# Mutating a nanobody against an AprI/Inh family metalloprotease inhibitor

The target is an AprI/Inh family metalloprotease inhibitor from the Pseudomonas chlororaphis group.

Target sequence: MTPHTLSCKTATWLLATLTIFYGALTMASSLRLADPSELVGHWQLQQAADPANGCTLDLLQNAALGDGAECLSKWIGEAAVGWFPEPDGIAITGREGSKVIFFSRQKDGLYEARLKSDGLIVLQRAAN

Starting nanobody, numbered sequentially along the chain: EVQLVESGGGLVQAGGSLRLSCVASGIFFEYGMSAWYRQPPGNERDWVATINGDKIFYADSVKGRFTVSRDNAKNTLYLQMNSLEPEDTATYYCWDYYGRIWGQGTLVTVSS

Predicted starting complex, target first:
């Protein structure tokens, strides 16, 4: 084994590592990861199949759900207690910390998710 | 101010057709979420259909018989009701998310 085989492979590895790192940052920017402060606040939840009987959902600064958590929990059939941003979406978490539903971003302030029943639910920014 | 005005209701024989209209001011249907509901006599208001952008959803009881469409130039939603049954007798309402308001309703009576 020669002493300079590592230098060529090390350089290739470092370039590949940097490329993966830059690629990951570029993909995160392309997939738009929202800052939590952009998402904190009051939202409206509607089921497409009865939009006039929606509820609010509060996304709190401490990553908990406030008002509306029980409403969402009824619709999804399991506890919804927390949230965090993901690329191009908002994940809702249950009591055990696992993702229980994912709201996909359609545009700024408009997110959609599918229930297990295939029903569509819409999460939109509320005024104030 | 957001305002919704429904029209096109009337008396029709079973098996017949009617087309309802909902004209809006103060909002644009093209970019919003709106719905048709109906309230049968002596009963609660029931959901009929929803339009959100280009996506349209129907209650099972009307699927295949009713069609929602939108004329963006006239800012008008339509409900085309075909194969009407006496159970479709109701006051039909338009609802919109932005105004969170109802129109005044238009009565549809389906006779045997």
């Amino acid at each position: 084994m020669t002493p300079h085989t590592l230098s060529c492979k090390t350089a290739t590895w470092l370039l590949a590592t940097l490329t993966i790192f830059y690629g990951a940052l570029t993909m995160a920017s392309s997939l738009r990861l929202a800052d939590p402060s952009e998402l904190v606040g009051h939202w409206q939840l509607q089921q497409a199949a009865d939009p006039a009987n929606g509820c609010t959902l509060d996304l709190l600064q401490n990553a908990a759900l406030g008002d509306g958590a029980e409403c969402l929990s009824k619709w999804i059939g399991e506890a919804a207690v927390g949230w965090f941003p993901e690329p191009d979406g908002i994940a809702i978490t249950g009591r055990e910390g696992s993702k229980v539903i994912f709201f996909s971003r359609q545009k700024d302030g408009l997110y959609e998710a599918r229930l297990k029943s295939d029903g569509l639910i819409v999460l939109q920014r509320a005024a104030n | 101010e957001v305002q919704l005005v429904e029209s096109g209701g009337g008396l029709v024989q079973a098996g017949g057709s009617l087309r309802l209209s909902c004209v809006a001011s103060g909002i644009f249907f093209e970019y919003g979420m709106s719905a048709w509901y109906r309230q049968p006599p002596g009963n609660e208001r029931d959901w009929v259909a929803t339009i959100n952008g280009d996506k349209i959803f129907y209650a099972d009881s009307v699927k295949g018989r009713f069609t929602v469409s939108r004329d963006n130039a006239k800012n008008t939603l339509y409900l085309q009701m075909n194969s009407l049954e006496p159970e479709d007798t109701a006051t039909y309402y338009c609802w919109d998310y932005y105004g969170r308001i109802w129109g005044q309703g238009t009565l549809v009576t389906v006779s045997s």

Plausible as they may look, all structures and binding effects here are computed predictions, not measurements.

## 1. Tyr97Ser

The binder's Tyr97, in CDR3, lies against target Gln44, Gln46 and Gln124. With Tyr97Ser, predicted binding goes sharply upward, and this becomes the parent, the design that later mutations are made on and compared with.

Ser97 only grazes Gln46 and Gln124, while binder Tyr37 gains a contact with target Asp50. The bulky ring probably crowds these glutamines, and removing it lets the nanobody seat better.

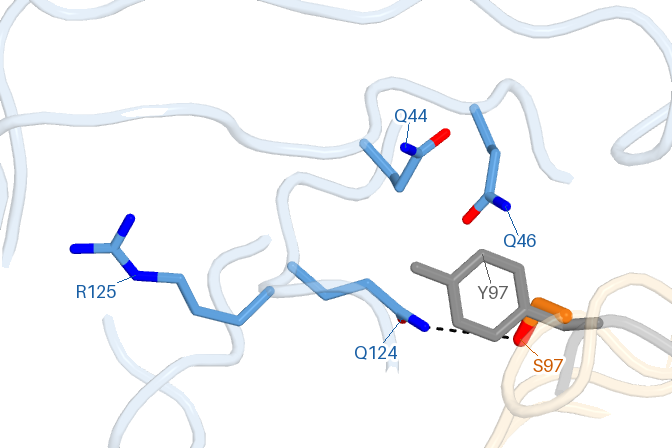
Tyr97Ser beside target Gln44, Gln46 and Gln124, with the old side chain gray, the new one orange and target residues blue. Throughout, dashed lines are the polar contacts of just the one model drawn; only those that persist from model to model count as bonds in the text.

## 2. Met33Ala + Phe57Asn

Met33 in CDR1 rests on target Pro51 and Val122, and Phe57 in CDR2 on target Ala48 and Leu120. Swapped into the parent, Met33Ala + Phe57Asn severely impairs predicted binding and is dropped.

No reliable bound structure emerges. Both mutations strip away hydrophobic surface, a likely cause, but this step cannot divide the blame.

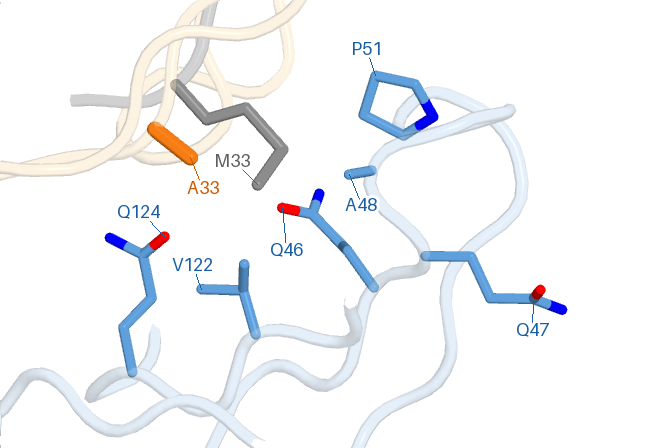
The Met33Ala part of this pair, near target Gln46, Pro51 and Val122.

## 3. Met33Ala

Now only Met33, the contact with target Pro51 and Val122, changes. Were the binder to take on Met33Ala, the predicted result would be a large loss of binding, so the parent stays.

Again the binder has no dependable placement. A lone methyl probably leaves this nonpolar patch poorly covered. Since that is damaging enough alone, the previous step says little about Phe57Asn.

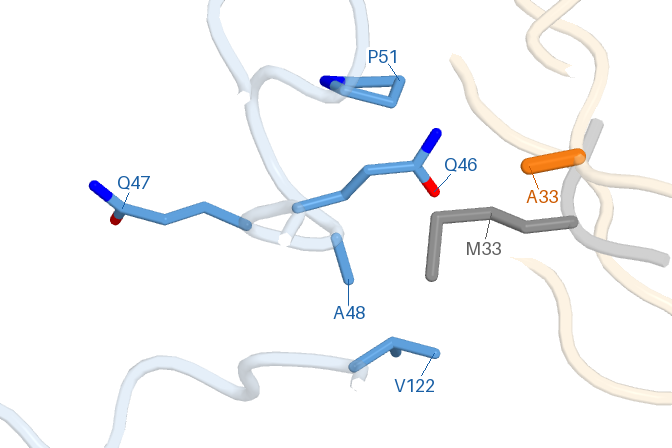
Met33Ala with target Gln46, Ala48, Pro51 and Val122.

## 4. Arg100Lys

Arg100 in CDR3 just brushes target Gln44, Gln46 and Ala52. Variant Arg100Lys is predicted to bind about as well as the parent and is not kept.

Lysine skims target Gln44 and Thr56, and binder Tyr37 loses its packing against target Asp50. Trading one flexible cation for another at a loose contact apparently matters little.

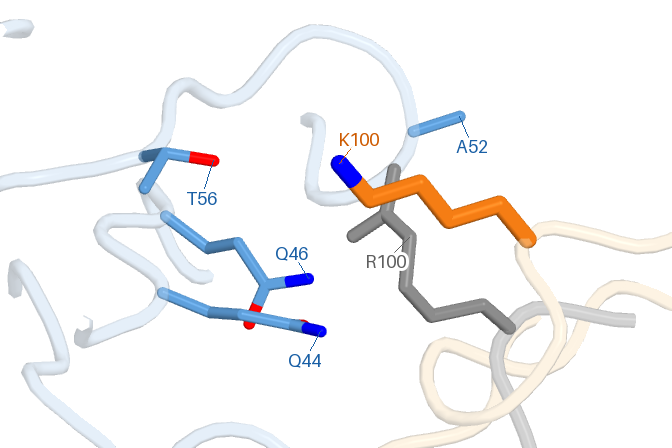
Arg100Lys near target Gln44, Gln46, Ala52 and Thr56.

## 5. Asn52Phe

The binder's Asn52, in CDR2, makes only glancing contact with target Val122. Asn52Phe moves predicted binding upward and joins the parent.

The ring settles against target Leu110 and Val122. These strand residues offer a greasy surface, which likely suits a hydrophobic side chain better than an amide that prefers water.

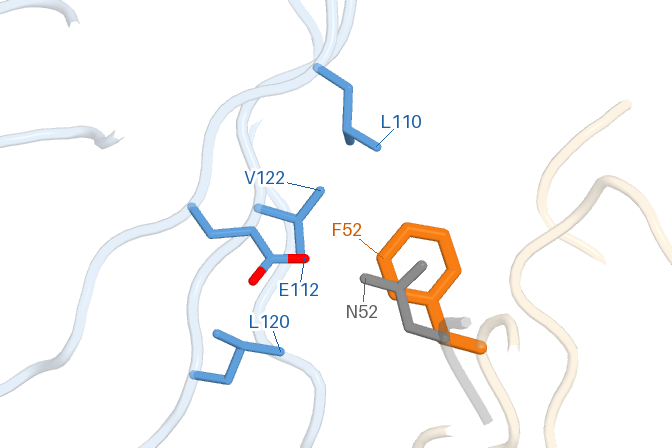
Asn52Phe facing target Leu110, Glu112, Leu120 and Val122.

## 6. Tyr98Phe

Tyr98 in CDR3 has no consistent contact with the target in this parent. Swapping in Tyr98Phe does not appreciably alter predicted binding, so tyrosine stays.

Phenylalanine makes no lasting contact either, and the deleted hydroxyl apparently has no target partner to lose.

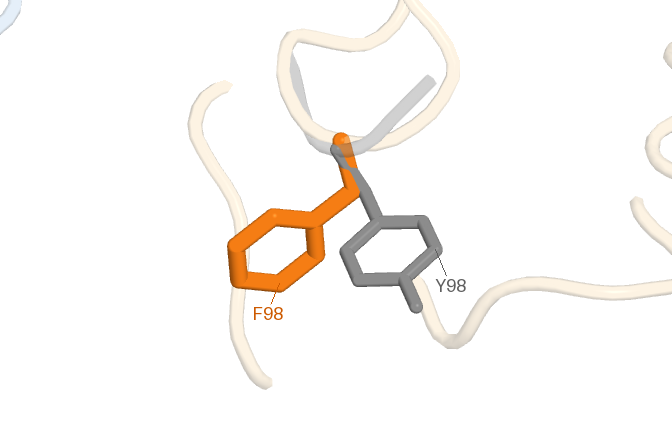
Tyr98Phe, with no target residue close enough to be drawn.

## 7. Tyr31Asp

Tyr31 in CDR1 also lacks a regular partner on the target. Were the binder to take on Tyr31Asp, we would expect essentially no change in binding, and the mutation is left behind.

Aspartate likewise stays clear of the target. Even a switch from aromatic to charged can pass unnoticed outside the interface.

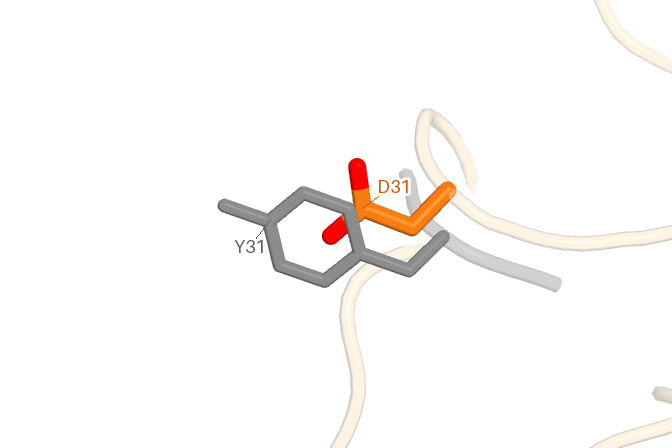
Tyr31Asp, with no target residue within drawing range.

## 8. Met33Arg

In the current parent, Met33 contacts target Gln46, Pro51 and Val122. Variant Met33Arg behaves as a badly compromised binder in the prediction and is discarded.

The complex cannot be modelled with confidence. Arginine is long, like methionine, but probably forces a bulky charged group into a largely nonpolar site.

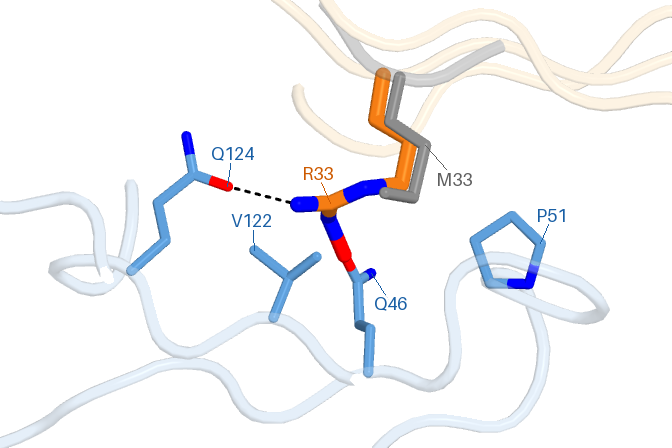
Met33Arg among target Gln46, Pro51, Val122 and Gln124.

## 9. Ala35Ile

Ala35 in CDR1 sets its methyl against target Pro51. With Ala35Ile, predicted binding heads steeply downward, so alanine stays.

There is no trustworthy bound structure to inspect. In the parent, binder Thr50 and Trp95 also surround that proline, so a branched side chain likely has no room.

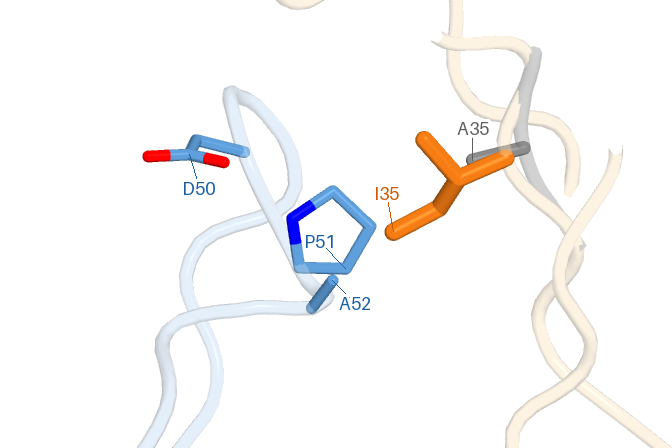
Ala35Ile laid onto the parent's pose, beside target Asp50, Pro51 and Ala52.

## 10. Gly32Tyr

Gly32 in CDR1 has no side chain and no stable target contact. Put into the parent, Gly32Tyr leaves predicted binding about where it was and is not adopted at this step.

The ring lightly touches target Gln124 and Ala127, while binder Met33 loses its contact with target Gln46. There seems to be space for tyrosine, but no net benefit in this setting.

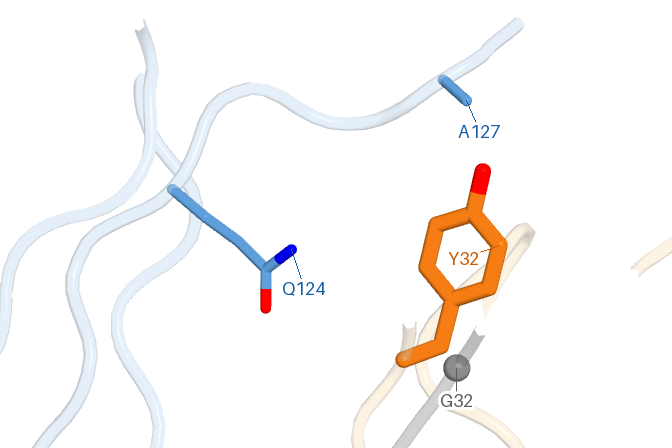
Gly32Tyr near target Gln124 and Ala127.

## 11. Trp95Tyr

Trp95 in CDR3 covers target Pro51 and Ala52. Taking on Trp95Tyr would bring no real change in predicted binding, so the parent keeps tryptophan.

Tyrosine covers the same residues. Aromatic faces sit well against proline rings, and either aromatic seems sufficient here.

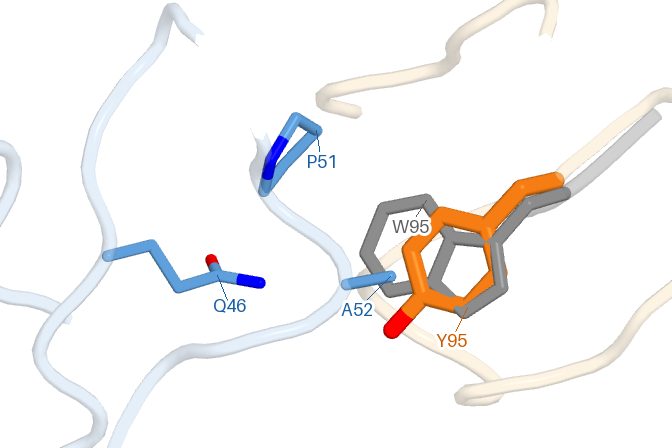
Trp95Tyr with target Gln46, Pro51 and Ala52.

## 12. Lys55Arg + Phe57Tyr

In CDR2, Lys55 forms a salt bridge with target Glu112, and Phe57 leans on target Ala48 and Leu120. Variant Lys55Arg + Phe57Tyr is modelled as roughly equivalent to the parent and is not carried forward.

Arginine keeps the salt bridge and tyrosine keeps the packing. Preserving both the charge and the ring probably explains the tie.

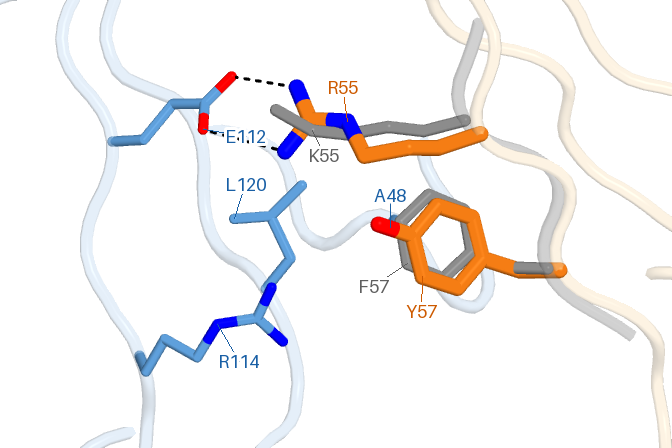
Lys55Arg + Phe57Tyr with target Ala48, Glu112, Arg114 and Leu120.

## 13. Ser97Thr

The binder's Ser97 sits just within reach of target Gln46. For Ser97Thr, predicted binding moves in neither direction, and serine stays.

Threonine nestles against Gln46 and hydrogen-bonds to it. An added hydrogen bond need not pay, since both partners must give up water to form it. Small size appears to matter more here.

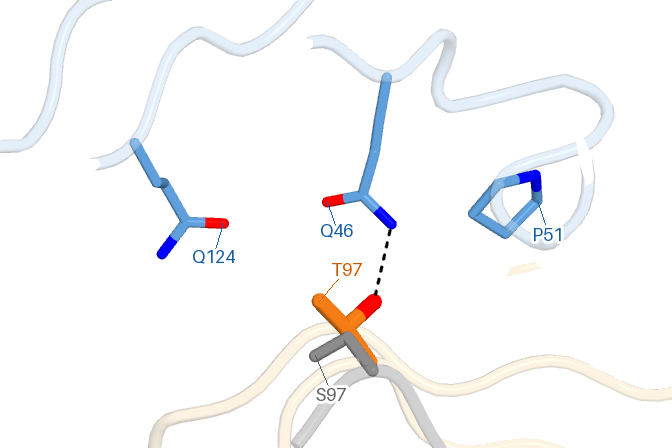
Ser97Thr near target Gln46, Pro51 and Gln124.

## 14. Met33Thr + Phe52Asn

Binder Met33 touches target Gln46, Pro51 and Val122, and binder Phe52 lies on target Leu110 and Val122. Swapped in together, Met33Thr + Phe52Asn greatly weakens predicted binding and is rejected.

Thr33 retains the Pro51 contact and hydrogen-bonds to target Gln124, but no longer packs against Gln46 or Val122. Asn52 only skims Leu110 and Val122, while binder Lys55 adds packing against target Glu112.

Poorer hydrophobic cover around Val122 is the likely problem. The pair undoes step 5, and threonine's own share is not isolated.

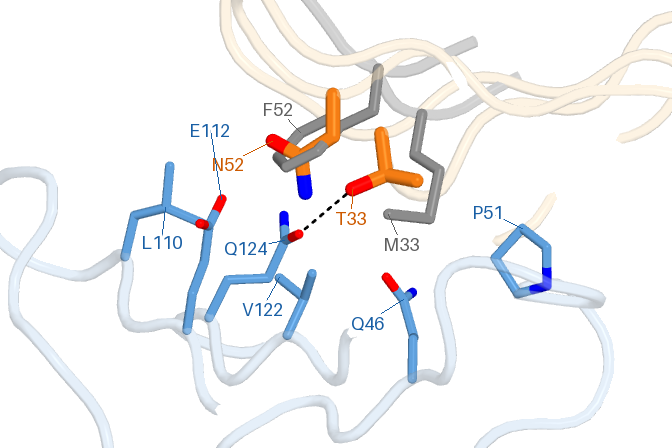
Met33Thr + Phe52Asn with target Pro51, Leu110, Val122 and Gln124.

## 15. Ala35Leu

Binder Ala35 still sits against target Pro51. Were it to become leucine, the expected result would be a major loss of binding, so the parent is unchanged.

As with isoleucine, no credible complex emerges. The same result from differently branched side chains points to size as the trouble.

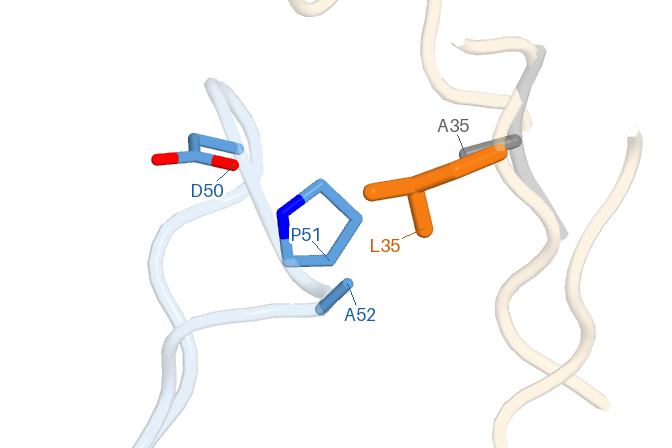
Ala35Leu overlaid on the parent's pose, next to target Asp50, Pro51 and Ala52.

## 16. Phe52Val

Phe52 in CDR2 presses on target Leu110 and Val122. Variant Phe52Val behaves as an improved binder in the prediction and becomes the parent.

Valine makes only light contact with target Leu110, Glu112, Leu120 and Val122. Elsewhere, binder Met33 gains target Ala48, binder Trp47 gains target Pro51, and binder Ser97 hydrogen-bonds to target Gln124. A compact hydrophobe probably keeps the advantage over asparagine while letting the rest of the surface fit more closely.

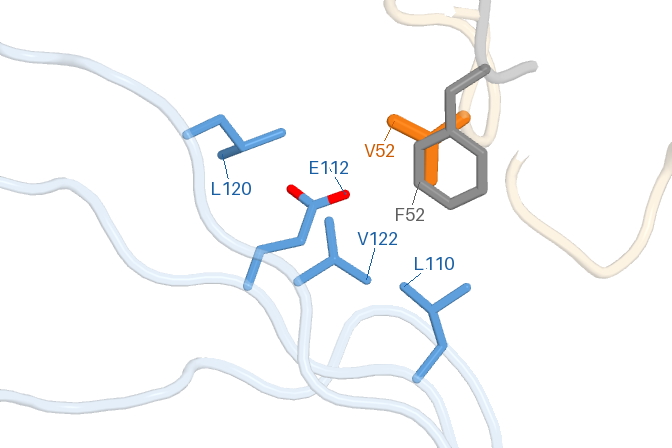
Phe52Val facing target Leu110, Glu112, Leu120 and Val122.

## 17. Gly32Tyr + Met33Pro

Binder Gly32 has no persistent target contact, while Met33 now touches target Gln46, Ala48, Pro51 and Val122. With Gly32Tyr + Met33Pro, predicted binding goes up, and both mutations enter the parent.

Tyr32 lies against target Leu110 and Gln124, and Pro33 keeps only Val122. Binder Val52 and Lys55 now pack against target Leu120, and binder Tyr98 forms a backbone-to-backbone hydrogen bond with target Ala127. Binder Trp47 loses target Pro51.

Proline may stiffen CDR1 and position the tyrosine while keeping Val122 covered. However, Met33Pro is never tried alone, and Gly32Tyr was neutral in an earlier parent, so the credit belongs to the pair.

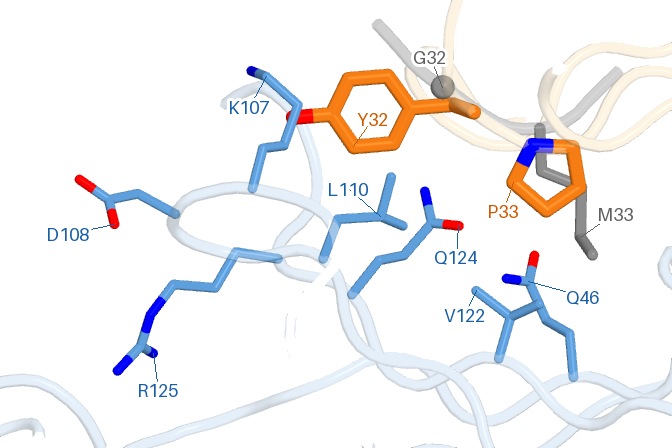
Gly32Tyr + Met33Pro with target Gln46, Leu110, Val122 and Gln124.

## 18. Tyr98Pro

Binder Tyr98 now rests against target Ala127, with a hydrogen bond between their backbones. Swapped into the parent, Tyr98Pro impairs predicted binding and is dropped.

Proline only grazes target Gln44, Gln124 and Ala127, and the hydrogen bond is gone. With no amide hydrogen and a restricted backbone, it is probably ill suited to this pairing, and it also gives up the aromatic contact.

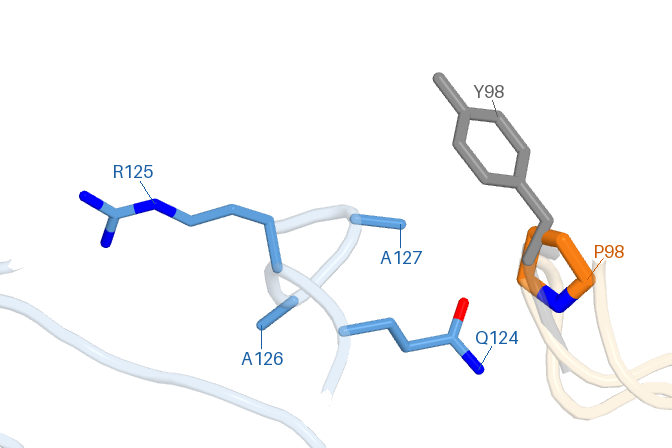
Tyr98Pro beside target Gln124, Arg125, Ala126 and Ala127.

## What this target wants from a binder

The best design is the parent from step 17, carrying Gly32Tyr + Met33Pro + Asn52Val + Tyr97Ser. It has a confidently modelled interface and is predicted to bind far better than the starting nanobody.

Final sequence: EVQLVESGGGLVQAGGSLRLSCVASGIFFEYYPSAWYRQPPGNERDWVATIVGDKIFYADSVKGRFTVSRDNAKNTLYLQMNSLEPEDTATYYCWDSYGRIWGQGTLVTVSS

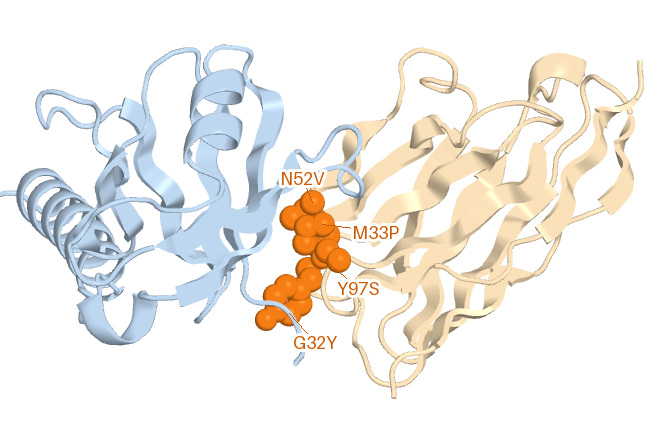
The whole final complex, with the target pale blue, the binder pale orange and side chains that differ from the start as orange spheres.

Around the target loop from Ala48 to Ala52, the predictions favor a snug, aromatic-rich cradle. Binder position 35 should stay small, as alanine, and 95 accepts tryptophan or tyrosine. Binder Tyr37 hydrogen-bonds to target Asp50 and the Ala52 backbone, Thr50 bonds to the target's Ala48 backbone, and Trp47 and Trp102 add packing, though no step tests these residues.

Over target Leu110, Leu120 and Val122, they favor nonpolar cover: valine ahead of phenylalanine ahead of asparagine at binder position 52, and Tyr32 with Pro33, or otherwise Met33. A cation at binder 55 pairs with target Glu112, and an aromatic at 57 covers target Ala48 and Leu120.

Near target Gln46 and Gln124, they favor a small serine or threonine at binder 97, followed by a residue at 98 that can pair with the target's Ala127 backbone. Binder Tyr31 and Arg100 end up against target Lys107 and Gln44 respectively, so their earlier tolerance may not carry over.

The predictions argue against tyrosine at binder 97, leucine or isoleucine at 35, alanine or arginine at 33, the combination of Thr33 with Asn52, and proline at 98.